Client: The target is centromere protein X from Ursus: MEETGGGFRKDLVSKLLQLHFTDGKTKVSGDALWLMAELLTIFVVETAVRSIRQAQAEDLALVDVDQLEKVLPQLLLDF

The starting antibody Fv, numbered sequentially along each chain, is: VH: QVQLVQSGPEVKKPGTSMKISCKASGFNIALLVIQWVRQARGQRLEWIGWIKVLLNLTNYAQKFQERVTITRDMSTSTAYMELSSLRSEDTAVYYCAARKAFTTSRQYWGQGTLVTVSS VL: DIQMTQSPSSLSASVGDRVTITCRASQSVSTNLNWYQQKPGRAPKLLIYAATRLDSGVPSRFSGSGSGTDFTLTISSLQPEDFATYYCQQTYSVPYTFGQGTKLEIK

Consultant: All the structures and binding outcomes here are computed predictions, and none has been measured.

Client: With H: and L: marking the antibody's heavy and light chains, and target residues unprefixed, does the H:Val33Asn, H:Leu54Thr, L:Tyr49Phe variant retain less affinity than the start?

Consultant: Yes, far less is predicted. Originally H:Val33 grazes Phe79, H:Leu54 grazes Leu35 and Phe79, and L:Tyr49 hydrogen-bonds to Arg53. The variant has no reliable placement. Polar groups may suit that oily patch poorly, but no single substitution can be blamed. The start remains the current lead.

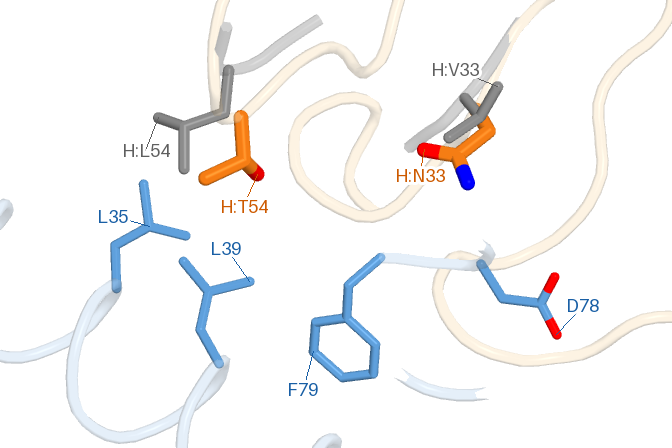
H:Leu54Thr and H:Val33Asn near Leu35 and Phe79, with old side chains gray, new ones orange and target residues blue. Dashes in these pictures mark polar contacts in a single prediction; the text counts only contacts that most of the models share.

Client: Does H:Thr103Val improve complementarity?

Consultant: Yes, predicted binding improves, making this the current lead. Threonine lightly touches Ile42, Glu46, Arg50 and Asp78. Valine brushes only Ile42 and Glu46, while H:Leu31 gains packing against Ile42. Trading a hydroxyl for a methyl probably suits that nonpolar neighbor.

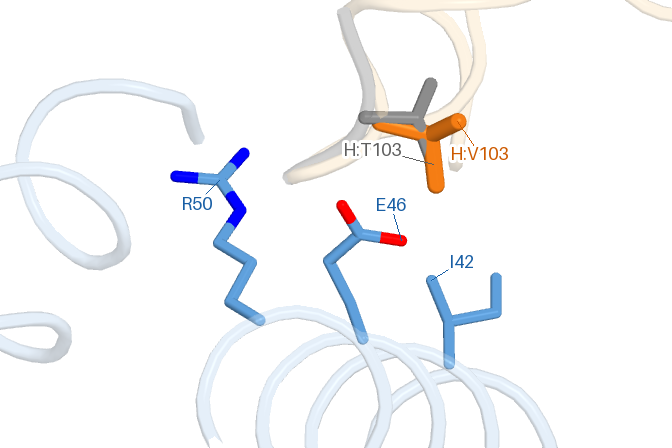
H:Thr103Val beside Ile42, Glu46 and Arg50.

Client: Is combining H:Leu55Phe, H:Phe102Ile and H:Thr104Asp neutral?

Consultant: No, it's predicted to be very detrimental. In the current lead, H:Phe102 nestles among Leu39, Ile42, Phe43, Leu75 and Phe79, H:Leu55 meets Phe79, and H:Thr104 rests on Asp78. No convincing complex emerges, perhaps because the central ring is gone and the new aspartate repels Asp78.

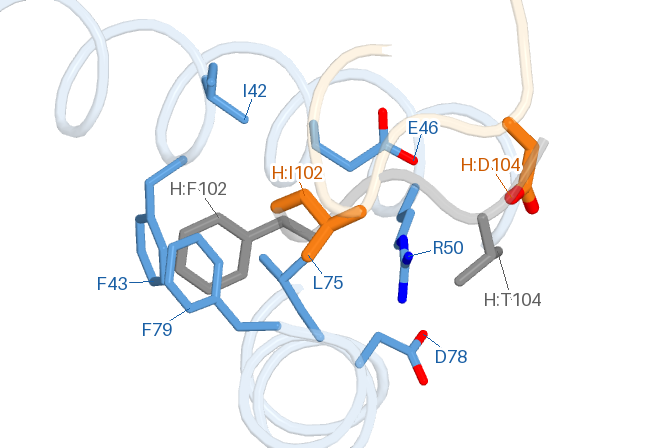
H:Phe102Ile and H:Thr104Asp with Ile42, Phe43, Leu75, Asp78 and Phe79.

Client: Does H:Phe102Val with H:Thr104Tyr enhance binding?

Consultant: No, it sharply reduces predicted binding, and the new contacts are uncertain. Both positions lie in CDR-H3, the third heavy-chain binding loop. Valine may underfill the ring's space, while tyrosine may crowd Asp78.

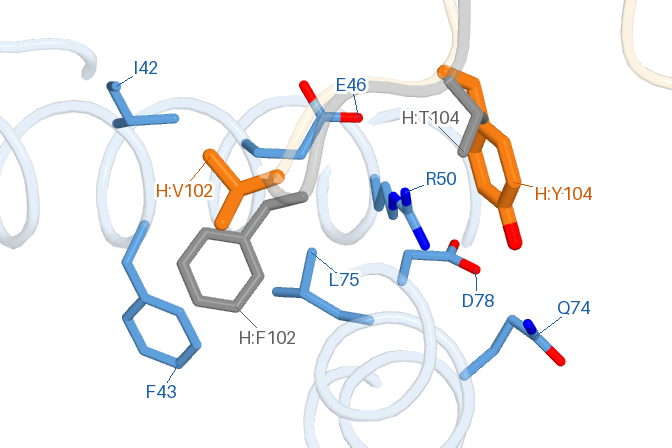
H:Phe102Val and H:Thr104Tyr, overlaid on the earlier pose, near Phe43, Leu75 and Asp78.

Client: Do H:Leu54Phe, H:Phe102Leu and L:Tyr49Phe together do anything to binding?

Consultant: Yes, they weaken it greatly in the prediction. H:Leu102 keeps most of the ring's contacts but misses Leu39, and H:Phe54 lies against Leu35 instead of Phe79. L:Phe49 gives up the hydrogen bond to Arg53, and H:Leu31 loses Ile42. These losses may add up.

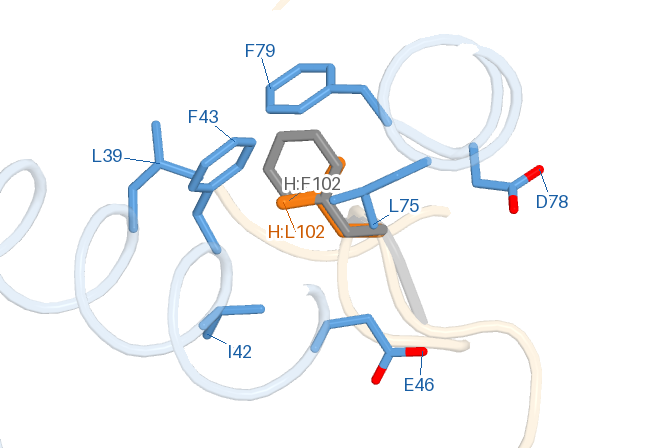
H:Phe102Leu among Leu39, Ile42, Phe43, Leu75 and Phe79.

Client: Good or bad for binding: H:Arg99Trp with L:Arg53Ala?

Consultant: Bad, as modelled. H:Arg99 hydrogen-bonds to the backbone of Asp78 and Phe79, whereas tryptophan finds no lasting contact. The short L:Ala53 hardly reaches the target's Arg53, where arginine packs. H:Phe102 gains Glu46, but it and H:Leu31 lose Ile42, and H:Leu54 loses Phe79.

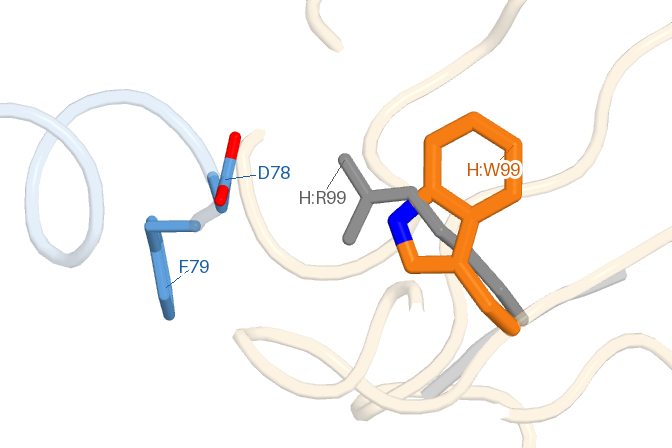
H:Arg99Trp beside Asp78 and Phe79.

Client: Does the H:Arg99His, H:Ala101Met variant retain less affinity than the current lead?

Consultant: Yes, it's expected to retain less. Methionine meets Phe79 as alanine does, but histidine loses the backbone hydrogen bonds, probably for lack of reach. H:Val103 gains packing on Glu46, while H:Leu54 loses Phe79 and H:Phe102 loses Ile42.

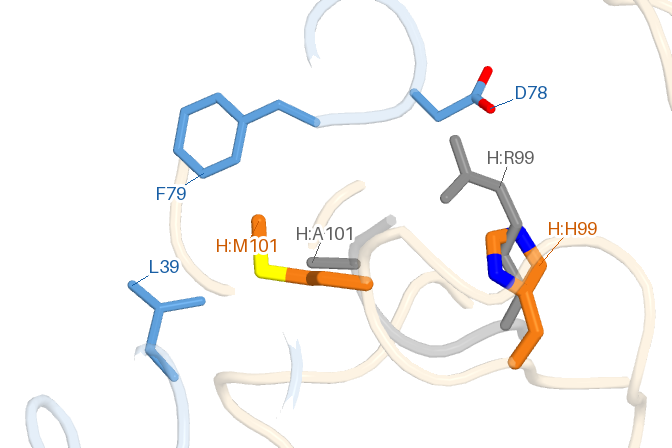
H:Ala101Met and H:Arg99His with Leu39, Asp78 and Phe79.

Client: Does H:Thr104Ile improve the fit?

Consultant: No, computed binding is about unchanged, so threonine stays. Both side chains rest against Asp78, suggesting that the hydroxyl contributes little.

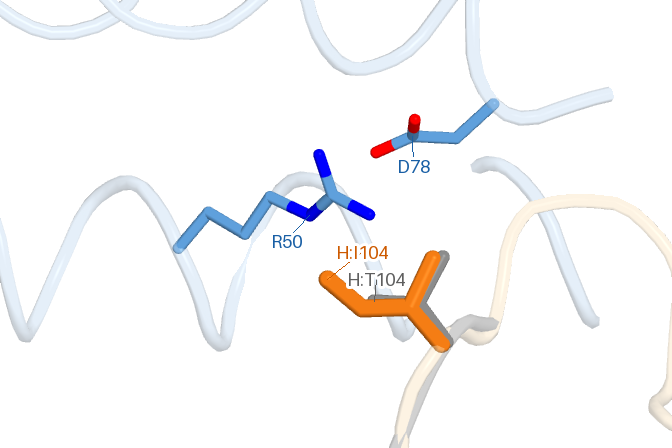
H:Thr104Ile near Arg50 and Asp78.

Client: Is the combination of H:Leu55Glu, H:Arg99Ser and L:Arg53Asp neutral?

Consultant: No, it's highly detrimental in the prediction, leaving no trustworthy bound arrangement. Aspartate could in principle attract the target's Arg53. However, glutamate puts a charge where leucine covers Phe79, and serine is probably too short to replace arginine's hydrogen bonds.

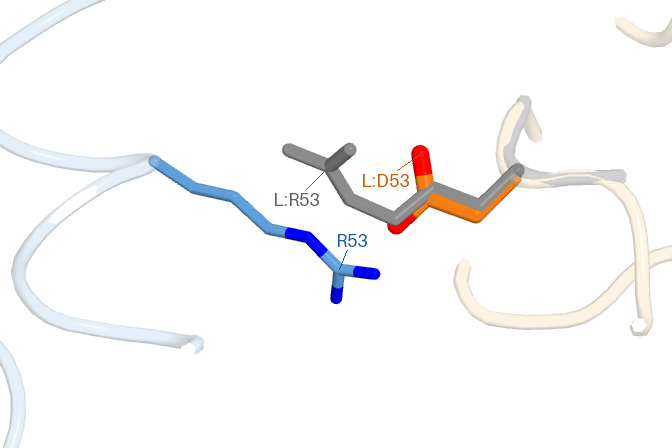
L:Arg53Asp, overlaid on the earlier pose, beside the target's Arg53.

Client: Does H:Leu55Ile with L:Arg53Leu enhance binding?

Consultant: Yes, it enhances predicted binding and becomes the current lead. In CDR-L2, leucine still packs against the target's Arg53 but no longer sets one positive charge beside another. H:Ile55 keeps the Phe79 contact, although H:Leu54 loses its packing there. Relief of repulsion is a plausible cause, but neither substitution appears alone.

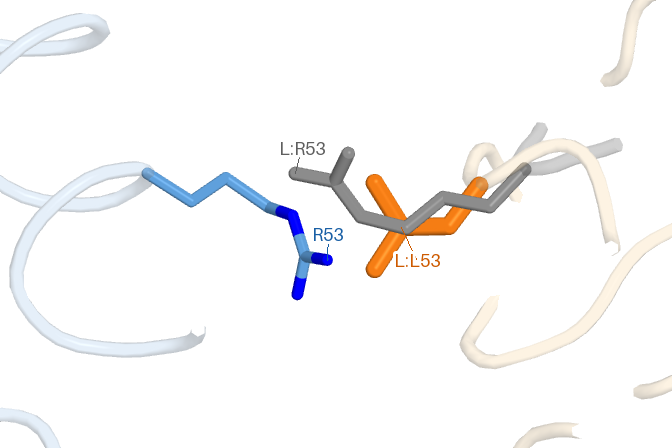
L:Arg53Leu beside the target's Arg53.

Client: Do H:Ala101Val, L:Tyr49Phe and L:Asp55Gln together affect binding at all?

Consultant: Yes, they strengthen modelled binding, and all three join the current lead. Valine offers Phe79 more nonpolar surface than alanine. The framework residue L:Phe49 packs against Arg53 instead of hydrogen-bonding to it, and neither L:Asp55 nor L:Gln55 makes persistent target contact. The credit can't be divided, but L:Tyr49Phe, present in two earlier losing variants, is evidently tolerable here.

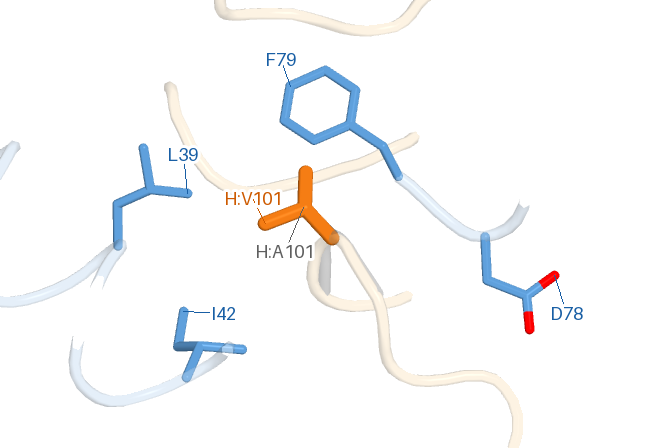
H:Ala101Val with Leu39, Ile42, Asp78 and Phe79.

Client: Good or bad for binding: H:Val101Leu?

Consultant: Neither, by prediction. Leucine lies against Phe79 just as valine does, so the extra bulk seems to add nothing. Valine stays.

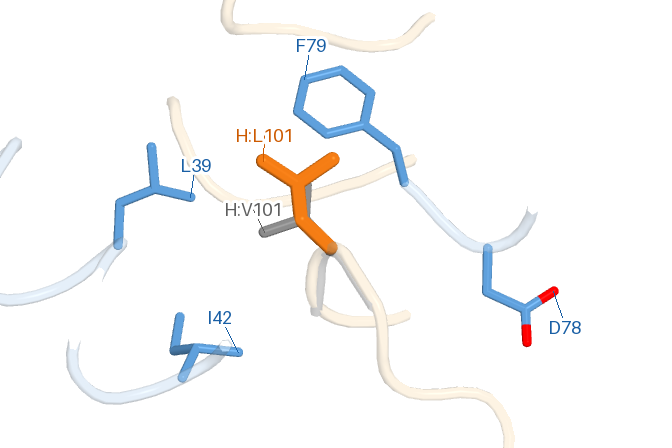
H:Val101Leu with Leu39, Ile42, Asp78 and Phe79.

Client: Does the H:Lys52Phe, L:Asn32Leu variant retain less affinity?

Consultant: Yes, predicted affinity is far lower. H:Lys52 in CDR-H2 both packs against Phe79 and hydrogen-bonds to its backbone, while L:Asn32 only skims Gln74. The variant can't be placed with confidence, possibly because a phenyl ring cannot donate that bond.

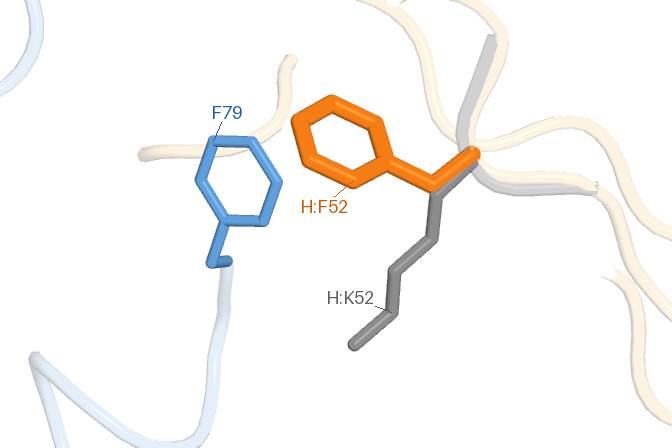
H:Lys52Phe, overlaid on the earlier pose, beside Phe79.

Client: Does L:Leu53Ile improve complementarity?

Consultant: No, expected binding is essentially unchanged, and leucine is kept. Both pack against the target's Arg53, so either uncharged shape seems to serve.

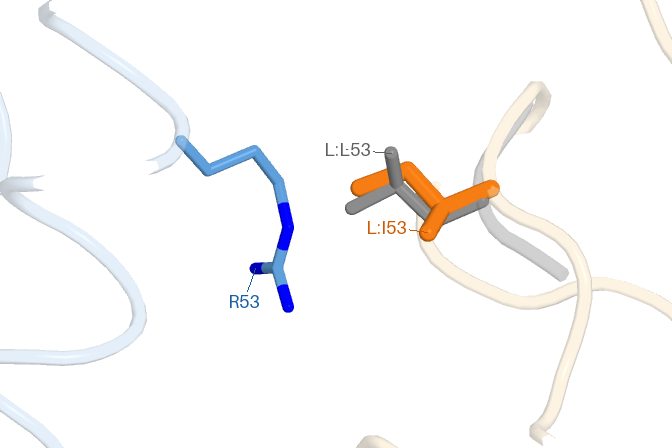
L:Leu53Ile beside the target's Arg53.

Client: Is it neutral to combine H:Ile55Val, H:Arg99Val and H:Phe102Trp?

Consultant: No, the computed effect is severely detrimental, with no dependable pose. H:Val55 shortens a side chain that touches Phe79, and H:Val99 cannot supply arginine's hydrogen bonds. Tryptophan may also be too large for the space between Ile42, Phe43, Leu75 and Phe79.

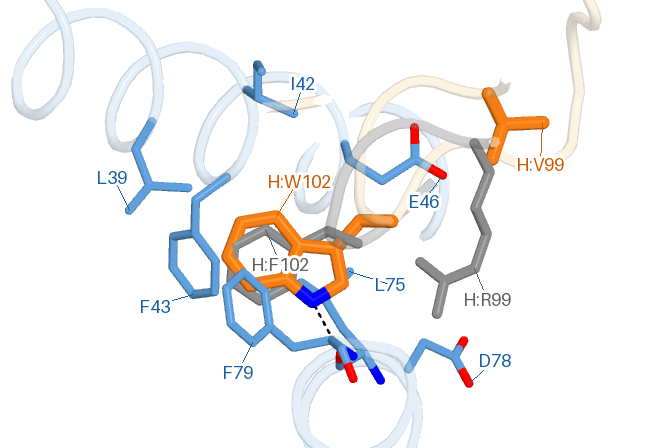
H:Phe102Trp and H:Arg99Val with Ile42, Phe43, Leu75, Asp78 and Phe79.

Client: Does H:Thr104Arg enhance binding?

Consultant: No, it reduces predicted binding. Arginine keeps threonine's packing on Asp78 and adds a salt bridge to it, but also brings positive charge close to Arg50. H:Val103 loses its packing on Glu46, as does L:Phe49 on Arg53. These costs apparently outweigh the salt bridge.

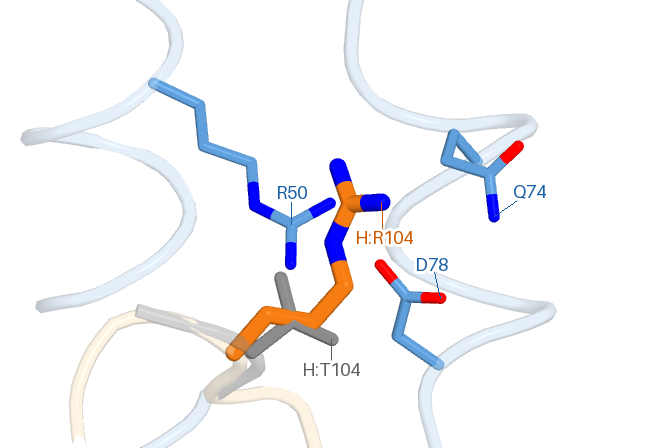
H:Thr104Arg near Arg50, Gln74 and Asp78.

Client: Do H:Phe27Ser, H:Leu54Phe and H:Phe102His together do anything to binding?

Consultant: Yes, they're predicted to weaken it drastically. The variant has no credible pose, so only the old contacts offer clues. Serine may forfeit H:Phe27's packing against Glu38, and histidine brings polarity into H:Phe102's hydrophobic site. H:Leu54 only brushes Leu35 and Phe79, so the effect of enlarging it is unclear.

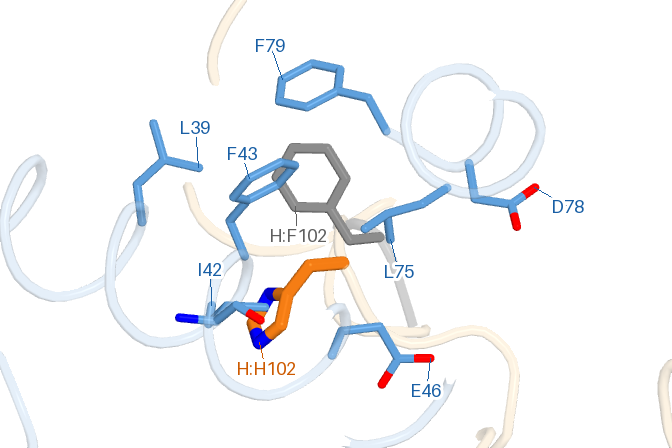
H:Phe102His, overlaid on the earlier pose, among Ile42, Phe43, Leu75 and Phe79.

Client: Good or bad for binding: H:Leu54Ile, H:Phe102Tyr and L:Asn32Leu?

Consultant: Bad, according to the prediction, and the contacts don't explain why. Tyrosine keeps phenylalanine's interactions, H:Ile54 sits more snugly against Leu35 and Phe79, L:Leu32 does likewise against Gln74, and H:Ala30 gains Leu35. Burying tyrosine's hydroxyl might carry a cost.

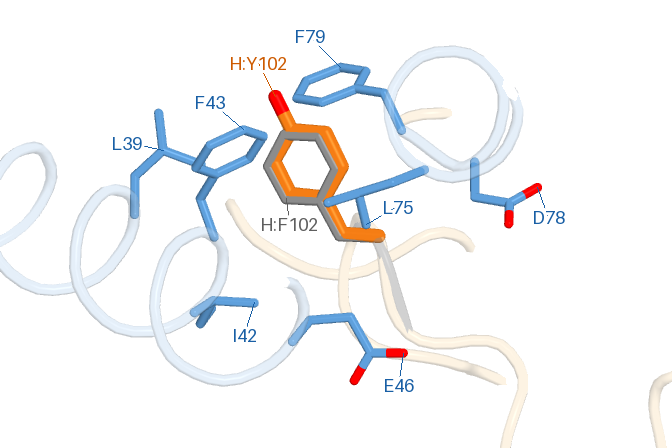
H:Phe102Tyr among Ile42, Phe43, Leu75 and Phe79.

Client: Which design comes out best overall?

Consultant: The one carrying H:Leu55Ile, H:Ala101Val, H:Thr103Val, L:Tyr49Phe, L:Arg53Leu and L:Asp55Gln. Its predicted binding is far better than the start's, and its interface is modelled with confidence.

Its sequence is: VH: QVQLVQSGPEVKKPGTSMKISCKASGFNIALLVIQWVRQARGQRLEWIGWIKVLINLTNYAQKFQERVTITRDMSTSTAYMELSSLRSEDTAVYYCAARKVFVTSRQYWGQGTLVTVSS VL: DIQMTQSPSSLSASVGDRVTITCRASQSVSTNLNWYQQKPGRAPKLLIFAATLLQSGVPSRFSGSGSGTDFTLTISSLQPEDFATYYCQQTYSVPYTFGQGTKLEIK

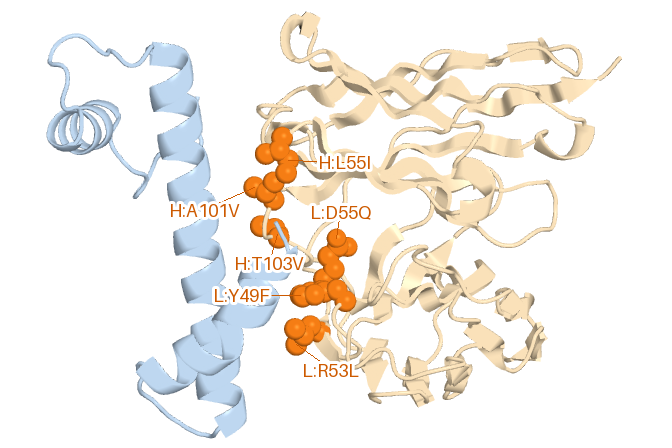
The whole final complex, with the target pale blue, the binder pale orange and side chains that differ from the start as orange spheres.

Client: What does this target want from a binder?

Consultant: The predictions favor H:Phe102 at the center, its ring against Ile42, Phe43, Leu75 and Phe79 and its backbone hydrogen-bonded to Arg50 and Asp78. They also favor the long, positive donors H:Arg99 and H:Lys52, which hold the backbone at the target's C-terminal end. Every variant replacing one of these three fares worse, though always with other substitutions present.

Around that core, they favor aliphatic side chains: H:Ile55 and either H:Val101 or H:Leu101 against Phe79, H:Val103 by Glu46, and H:Leu31 along the helix from Leu35 to Ile42, where H:Phe27 also meets Glu38. Uncharged H:Thor-sized or slightly larger residues, namely H:Thr104 or H:Ile104, suit Asp78. The target's Arg53 is served by uncharged packing from L:Phe49 and either L:Leu53 or L:Ile53.

They argue against adding polar side chains over the hydrophobic patch, resizing the central ring, and placing positive charge near Arg50 or Arg53, even when it buys a salt bridge.